Student: The target is a Roadblock/LAMTOR2 domain-containing protein: MDTILNELSKVEGVRGVAIVSTDGLIVEANLPQDLDPDAVAGMCATSFRNSVTTAKVLGSGKVKHVLIETEMDFIIFSSIGNGFLAVVSSRKVNLGFLRIKIDKAVKEIKEKMLEE

The starting binder is an antibody Fv, numbered sequentially along each chain: VH: EVQLVESGGGLVQPGGSLRLSCAASGFTFSSYFMHWVRQAPGKGLEWVAVIRPSLGSIAYADSVKGRFTISADTSKNTAYLQMNSLRAEDTAVYYCARAKTPLFPLLKYWGQGTLVTVSS VL: DIQMTQSPSSLSASVGDRVTITCRASQDIDIFLAWYQQKPGKAPKLLIYSADKLASGVPSRFSGSGSGTDFTLTISSLQPEDFATYYCQQHYSYRTTFGQGTKVEIK

Computed backbone of the complex, before any changes:
């Protein structure tokens, strides 16, 4: 698990990564020291749950990714089924490349979820 | 071999306190989510609390929040459940359980349970 | 929290019967549902996880199905050792919750 987050953290522009349950419990984190992991996880979980509700109301199916584009950063939540992978990156990132890396990380996380 | 052994159950009066222990062996204790699940006599299973010792991640069921405190001592490979302000409805067998993997609250390994009776 | 409702509360069956137990979640939990077997005086034993995946050492007569809110446990040919109480559990959230249980008794 640490290896998956560590590899994703090495992508140019990525500032922080975490795995969070839908109810806001930190599962794993590699976040900048100036961010409180529990506070970030709670706020991210609220945002993700609201996005799930929006998709349900609109009949759009299951949420795969949520992108929050801010003045400074991209904040990406990617579903892992019973939680999500959160990534904070610089806006100067190659978003297409980052998306590929995130998809790989999500696949690897899901595979570890199924290990007995 | 993964082993979980609960202890500390007994008879206590309403309003009293009791501390349960879950001694763990056969795995890297600090790396797993440890759960407490209870079962009132003749009733179903009710999740109580969870802790991941390495991260300090903790959550409680609403029915016990504010009254129970989950903790862990990694030097002793032991999880604890401190139960305060006990009520008759807290009467149950208390199990500790380990999640199958760190990512899943899928309870693979269980102790044999310890009985807590809250009665006047 | 996510409520899990099992049906039936109890059933009577004979050895060799096909038994079906259902579980409904109060919200979409995708495939994150487990089934446990419990015998008197014993801790629960994991049978099925992720809706349809058989846990190690569990006989193939046990199977699970479903997604979203509606889930089913099936025992294809009931054996004497299968008389027990069965629980569903959502493992969608770390605030995990269980169904009320289904007692399977000898007819």
């Amino acid at each position: 698990m640490d290896t998956i987050l560590n590899e994703l953290s090495k992508v140019e522009g990525v500032r922080g990564v975490a795995i969070v349950s839908t109810d806001g419990l930190i599962v794993e984190a590699n976040l900048p020291q100036d961010l409180d992991p529990d506070a970030v996880a709670g706020m991210c979980a609220t945002s993700f749950r609201n996005s799930v509700t929006t998709a349900k109301v609109l009949g759009s199916g299951k949420v795969k990714h949520v992108l929050i584009e801010t003045e400074m950063d991209f904040i990406i939540f990617s579903s892992i089924g019973n939680g999500f992978l959160a990534v904070v990156s610089s806006r100067k990132v190659n978003l297409g490349f980052l998306r590929i890396k995130i998809d790989k990380a999500v696949k690897e996380i899901k595979e570890k979820m199924l290990e007995e | 071999e993964v082993q979980l052994v609960e202890s500390g159950g007994g008879l206590v009066q309403p309003g009293g306190s009791l501390r349960l222990s879950c001694a763990a062996s056969g795995f890297t204790f600090s790396s797993y989510f440890m759960h407490w699940v209870r079962q009132a006599p003749g009733k179903g299973l009710e999740w109580v609390a969870v802790i991941r010792p390495s991260l300090g991640s903790i959550a409680y069921a609403d029915s016990v929040k504010g009254r129970f405190t989950i903790s862990a001592d990694t030097s002793k490979n032991t999880a604890y459940l401190q139960m305060n302000s006990l009520r008759a409805e807290d009467t149950a067998v208390y199990y500790c359980a380990r999640a199958k993997t760190p990512l899943f609250p899928l309870l693979k390994y269980w102790g044999q349970g310890t009985l807590v009776t809250v009665s006047s | 929290d996510i409520q899990m409702t099992q049906s039936p509360s109890s059933l009577s069956a004979s050895v060799g019967d096909r038994v079906t137990i259902t579980c409904r979640a109060s919200q979409d939990i995708d495939i994150f549902l487990a089934w446990y077997q419990q015998k008197p005086g014993k801790a629960p034993k994991l049978l099925i996880y992720s809706a349809d995946k058989l846990a190690s050492g569990v006989p193939s007569r046990f199977s699970g199905s479903g997604s979203g809110t509606d889930f089913t446990l099936t025992i294809s040919s009931l054996q004497p050792e299968d008389f027990a109480t069965y629980y569903c559990q959502q493992h969608y959230s770390y605030r995990t919750t269980f169904g009320q249980g289904t007692k399977v008794e000898i007819k």

How does it sit?

Tutor: Every structure and binding effect here is computed, not measured. Heavy-chain CDR-H1 and CDR-H2 cover the target from Leu25 to Glu28, and CDR-H3 reaches its C-terminal end. Light-chain loops meet target Asp23, Lys62, Asn82 and Glu116.

Student: Light-chain Asp28 forms a salt bridge with target Lys62, and light-chain Ser56 hydrogen-bonds through its backbone to target Glu116. Is isoleucine in place of Asp28, with aspartate in place of Ser56, bad news?

Tutor: Yes, very bad news for predicted binding, and no reliable pose emerges. Losing a salt bridge and putting an acid near target Glu116 may both hurt.

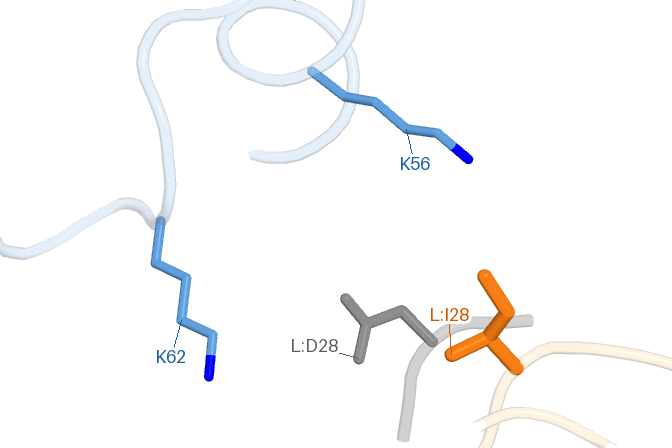
Isoleucine in place of light-chain Asp28 near target Lys56 and Lys62, with the old side chain gray, the new orange and target residues blue. These views use one predicted model apiece and draw its polar contacts as dashes; only those that persist from model to model count as bonds in the text.

Student: What about phenylalanine in place of heavy-chain Ile58, lysine in place of light-chain Phe32 and tyrosine in place of light-chain Ala55? Phe32 rests on target Gly81 and Asn82; the others graze target Leu25 and Glu116, respectively.

Tutor: Predicted binding stays about as is, so none is kept. The pose shifts, and the lysine only brushes target Asn82.

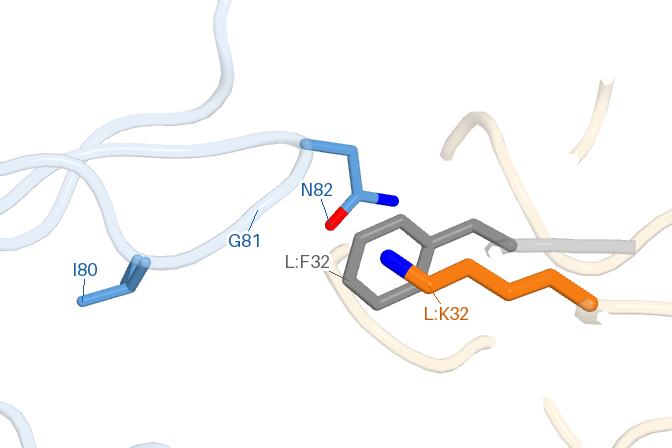
Lysine in place of light-chain Phe32, near target Gly81 and Asn82.

Student: Heavy-chain Leu103 contacts target Met1 and Met113; light-chain Tyr49 skims target Leu114 and Glu116. Does isoleucine in place of Leu103, with arginine in place of Tyr49 and serine in place of light-chain Phe32, tighten or loosen the complex?

Tutor: It greatly loosens the modelled complex. With no dependable pose, the cause is unclear.

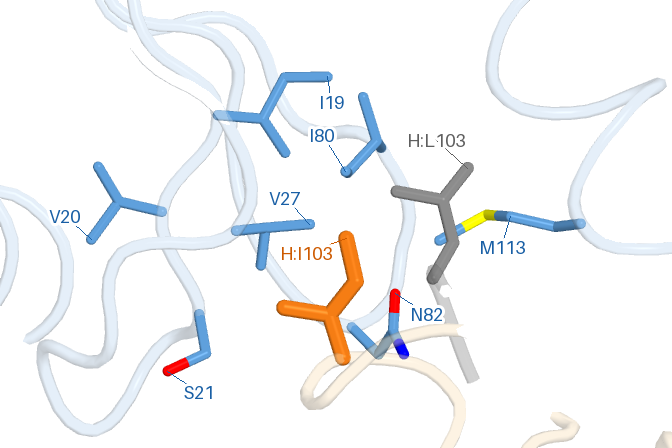
Isoleucine in place of heavy-chain Leu103, overlaid on the earlier pose near target Val27 and Met113.

Student: Heavy-chain Ser57 touches target Leu25 and hydrogen-bonds to the backbone of target Ile26. Does lysine in place of Ser57, with isoleucine in place of heavy-chain Leu103 and leucine in place of light-chain Tyr49, improve affinity?

Tutor: No, predicted affinity is poorer and the placement uncertain. Isoleucine's branching near the backbone may suit this loop badly, but neither mutant isolates it.

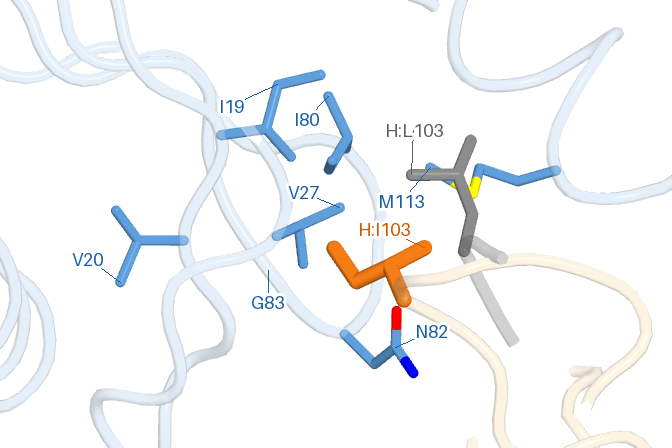
Isoleucine in place of heavy-chain Leu103, near target Ile19 and Met113.

Student: Heavy-chain Phe33 lies against target Leu25 and Val27; light-chain Asp30 pairs with target Lys62. Does a mutant with tyrosine in place of Phe33, leucine in place of Asp30 and asparagine in place of light-chain Ser56 bind more tightly?

Tutor: No, far less tightly in the prediction, with no settled pose. Again, removing an acidic partner of target Lys62 may contribute.

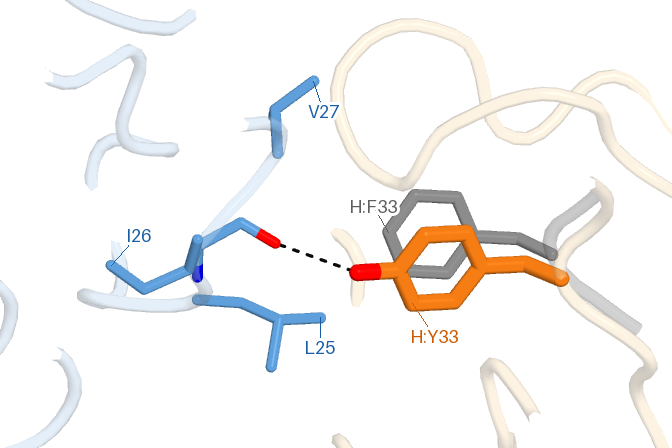
Tyrosine in place of heavy-chain Phe33, near target Leu25 and Val27.

Student: How would glycine in place of heavy-chain Ser57 fare, with glutamate in place of both heavy-chain Leu103 and light-chain Lys53? That lysine grazes target Leu114.

Tutor: Likely worse than the best design so far. The pose is unreliable, but a charge probably fits poorly where leucine meets the target's methionines.

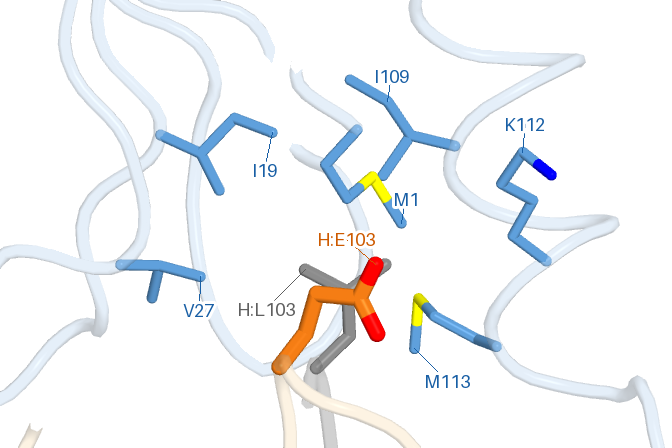
Glutamate in place of heavy-chain Leu103, near target Met1 and Met113.

Student: Light-chain Phe32 leans on target Asn82, which light-chain His91 just reaches. Are valine in place of Phe32 and proline in place of His91 bad news?

Tutor: Neither good nor bad for predicted binding, so the starting design stays. Valine makes no lasting contact, suggesting the ring is dispensable here.

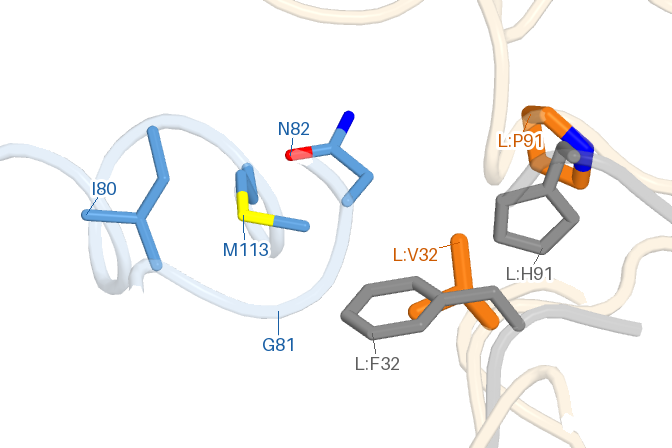
Valine and proline in place of light-chain Phe32 and His91, near target Asn82.

Student: Light-chain Tyr92 contacts target Asn82, light-chain Arg95 makes a backbone hydrogen bond to target Asp23, and heavy-chain Thr101 skims target Lys112, Met113 and Glu115. How do threonine in place of Tyr92, serine in place of Arg95 and aspartate in place of Thr101 change binding?

Tutor: They sharply erode predicted binding, leaving no trustworthy pose. Smaller side chains may weaken CDR-L3's hold, and aspartate may repel the target's acidic tail.

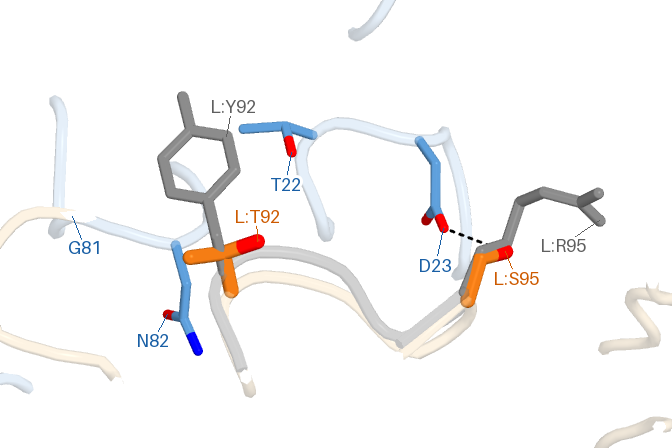
Threonine and serine in place of light-chain Tyr92 and Arg95, near target Asp23 and Asn82.

Student: Heavy-chain Lys100 touches target Glu116 and hydrogen-bonds to the backbone of target Glu115. Does tryptophan in place of both Lys100 and neighbouring Thr101 tighten or loosen things?

Tutor: Neither; modelled binding is about unchanged, and the pair is dropped. Heavy-chain Trp101 lies against target Met1, Lys112 and Met113, but the lysine's hydrogen bond goes, perhaps offsetting that gain.

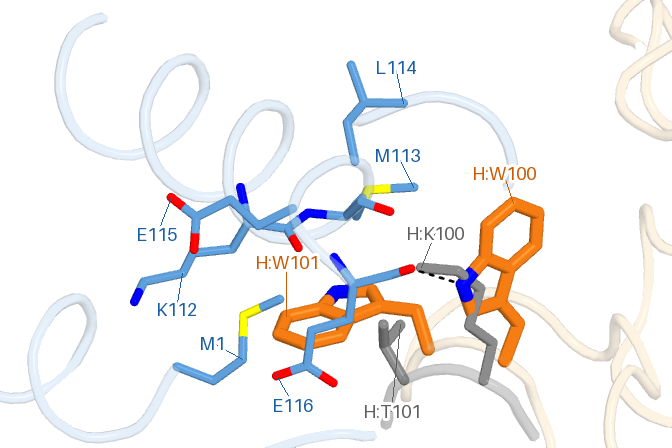
Tryptophans in place of heavy-chain Lys100 and Thr101, near target Lys112 through Glu116.

Student: Heavy-chain Pro102 only brushes target Val27. Does tyrosine in place of Pro102, with valine in place of heavy-chain Thr101 and phenylalanine in place of light-chain Tyr49, give better affinity?

Tutor: Yes, better predicted affinity, and all three carry forward. The new tyrosine nestles against target Ile19, Ile109 and Lys112, the phenylalanine against target Glu115 and Glu116. Covering the hydrophobic isoleucines plausibly helps, though the credit cannot be divided.

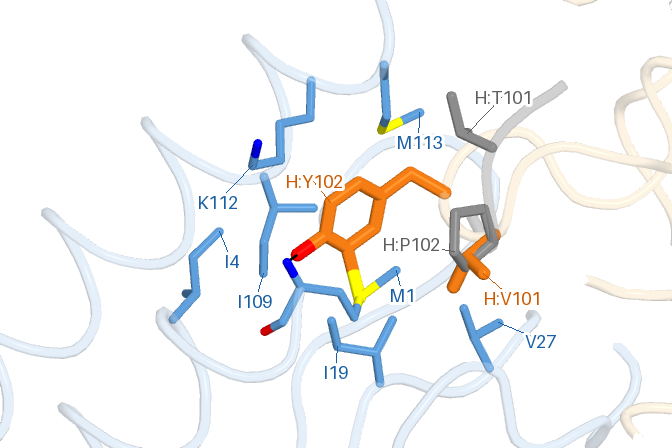
Tyrosine and valine in place of heavy-chain Pro102 and Thr101 near target Ile19 and Ile109, with the old binder overlaid on the new pose.

Student: Light-chain Tyr94 now contacts target Asp23 and Leu25. With asparagine in place of Tyr94, glutamine in place of heavy-chain Tyr102 and leucine in place of light-chain Phe49, is binding tighter?

Tutor: No, it is predicted to be much weaker, without a convincing pose. Removing these rings probably sacrifices too much packing.

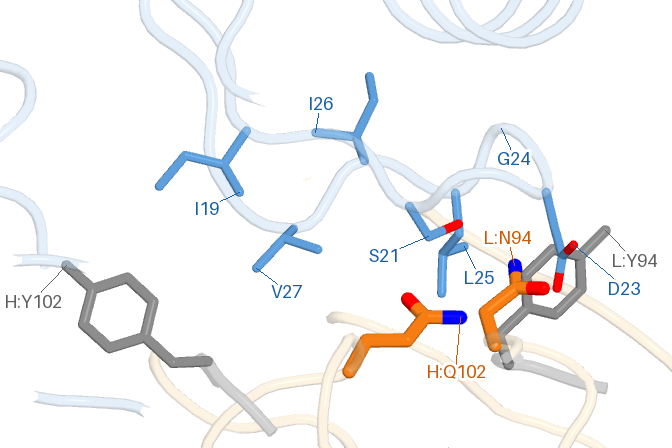
Glutamine in place of heavy-chain Tyr102 and asparagine in place of light-chain Tyr94, overlaid on the earlier pose near target Ile19 and Leu25.

Student: Heavy-chain Phe104 sits against target Val27 and Asn82, while light-chain Arg95 now hardly reaches target Asp23. How would tyrosine in place of Phe104 and lysine in place of Arg95 fare?

Tutor: Likely better than the best design so far, so both are kept. The tyrosine meets target Ser21 and Val27; the new lysine stays marginal. Heavy-chain Lys100 gains hydrogen bonds to the target backbone at Lys112 and Glu115, so the benefit may be indirect.

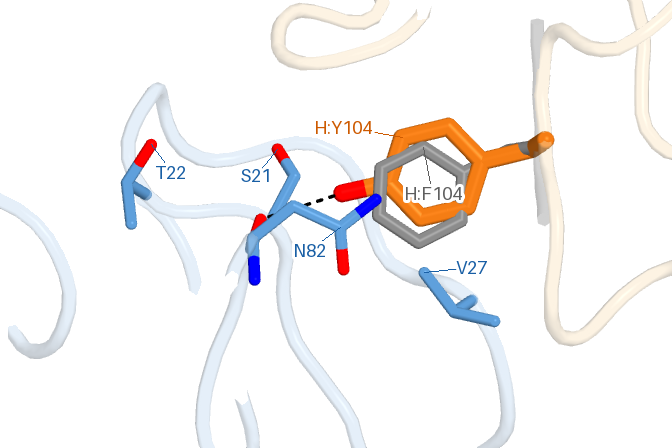
Tyrosine in place of heavy-chain Phe104, near target Ser21 and Val27.

Student: Heavy-chain Leu106 touches target Glu116, to which light-chain Ser56 hydrogen-bonds. Are alanine in place of Leu106, tryptophan in place of Ser56 and phenylalanine in place of heavy-chain Ser57 bad news?

Tutor: Yes, predicted binding falls steeply. Alanine loses touch with the target, tryptophan keeps only the backbone bond, and phenylalanine loses the bond to target Ile26. The serines' small hydroxyls may matter more than added bulk.

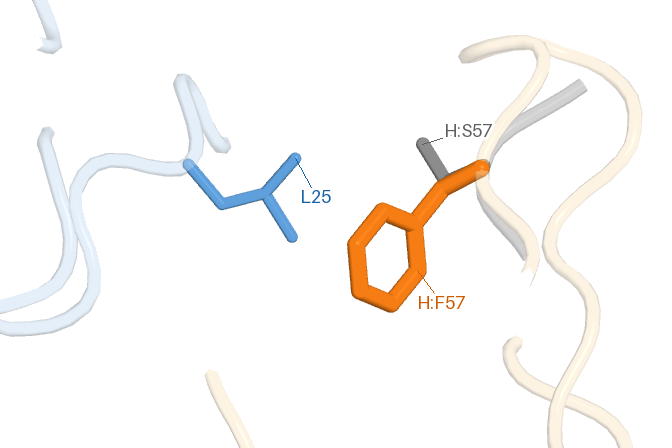
Phenylalanine in place of heavy-chain Ser57 near target Leu25, with the old binder overlaid on the new pose.

Student: Heavy-chain Val101 contacts target Glu28, and heavy-chain Tyr102 now also hydrogen-bonds to target Asp2. What does histidine in place of Val101 do, with leucine in place of both Tyr102 and heavy-chain Tyr104?

Tutor: It severely erodes computed binding. The pose shifts: heavy-chain Leu102 sits on target Leu25 and Val27, which heavy-chain Phe33 leaves. The tyrosines may hold the loop in position.

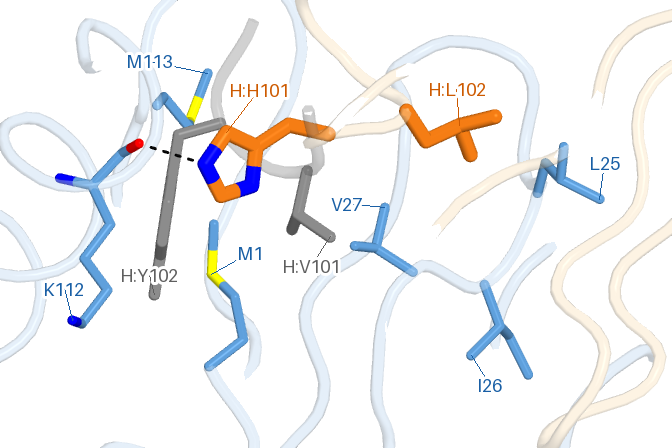
Leucine and histidine in place of heavy-chain Tyr102 and Val101 near target Val27 and Met113, with the old binder overlaid on the new pose.

Student: Heavy-chain Lys108 forms a salt bridge with target Glu116. Does asparagine in place of Lys108, with phenylalanine in place of heavy-chain Tyr104, tighten or loosen the complex?

Tutor: It tightens the modelled complex, and both carry forward. The phenylalanine covers target Leu25 and Val27, its backbone bonding to target Asn82. The salt bridge goes, but heavy-chain Lys100 and light-chain Ala55 close against target Glu116, perhaps compensating.

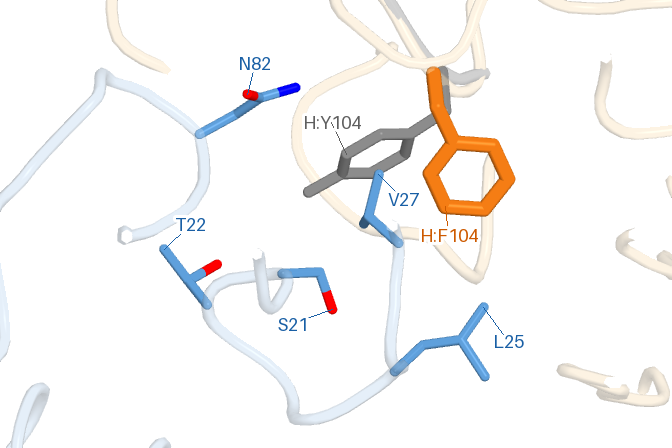
Phenylalanine in place of heavy-chain Tyr104, near target Leu25, Val27 and Asn82.

Student: Light-chain Phe49 lies along target Leu114 to Glu116, and heavy-chain Tyr102 retains its contacts. Do tyrosine in place of Phe49 and proline in place of Tyr102 improve affinity?

Tutor: No, expected affinity is far poorer, with no clear pose. Both restore starting residues, suggesting that at least one of those earlier replacements matters greatly.

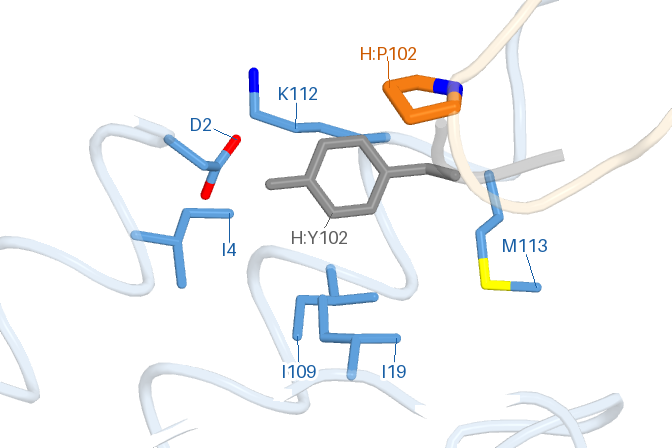
Proline in place of heavy-chain Tyr102, overlaid on the earlier pose near target Asp2, Ile19 and Ile109.

Student: Heavy-chain Ser57 still bonds to target Ile26, and light-chain Lys95 grazes target Asp23. Is binding tighter with glycine in place of Ser57 and asparagine in place of Lys95?

Tutor: No, far weaker in the prediction. Glycine has no hydroxyl, and the bond to target Ile26 disappears, as does light-chain Ser93's bond to target Asp23. Either loss could contribute.

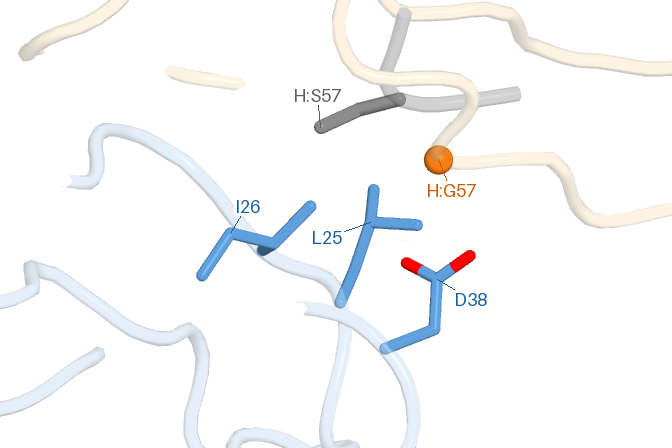
Glycine in place of heavy-chain Ser57, near target Leu25 and Ile26.

Student: Which design is best overall?

Tutor: The one carrying heavy-chain Val101, Tyr102 and Asn108 with light-chain Phe49 and Lys95. Its interface is confidently modelled, and its predicted binding far exceeds the starting design's: VH: EVQLVESGGGLVQPGGSLRLSCAASGFTFSSYFMHWVRQAPGKGLEWVAVIRPSLGSIAYADSVKGRFTISADTSKNTAYLQMNSLRAEDTAVYYCARAKVYLFPLLNYWGQGTLVTVSS VL: DIQMTQSPSSLSASVGDRVTITCRASQDIDIFLAWYQQKPGKAPKLLIFSADKLASGVPSRFSGSGSGTDFTLTISSLQPEDFATYYCQQHYSYKTTFGQGTKVEIK

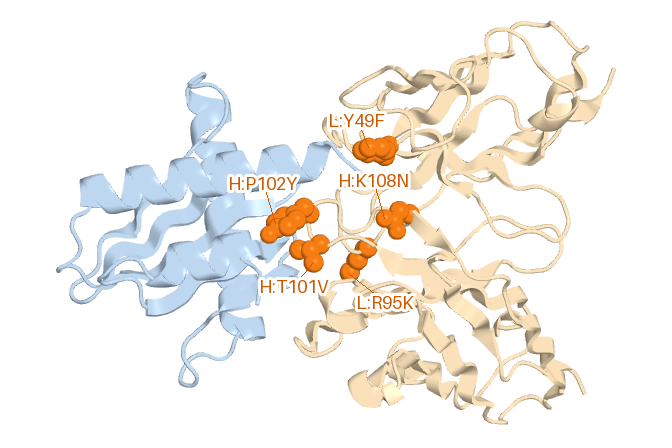
The final complex, with the target pale blue, the binder pale orange and side chains differing from the start as orange spheres.

Student: What does this target want from a binder?

Tutor: The predictions favor aromatic rings on its hydrophobic surfaces: heavy-chain Tyr102 against target Ile19 and Ile109, with a hydrogen bond to target Asp2, and heavy-chain Phe33 and Phe104 around target Val27. Tyrosine also appears acceptable at heavy-chain position 104. The target's tail seems to suit packing by light-chain Phe49 and heavy-chain Leu103 and Leu106, without needing a salt bridge from heavy-chain position 108.

They also favor retaining polar partners: heavy-chain Arg52 for target Glu28, heavy-chain Ser57 and Lys100 for the target backbone, and light-chain Ser56 and Ser93 for target Glu116 and Asp23. They disfavor stripping the CDR-H3 rings, replacing heavy-chain Ser57 or Leu103 or light-chain Ser56, and removing the light-chain acids near target Lys62. Since every mutant combines mutations, each single-position preference remains an inference.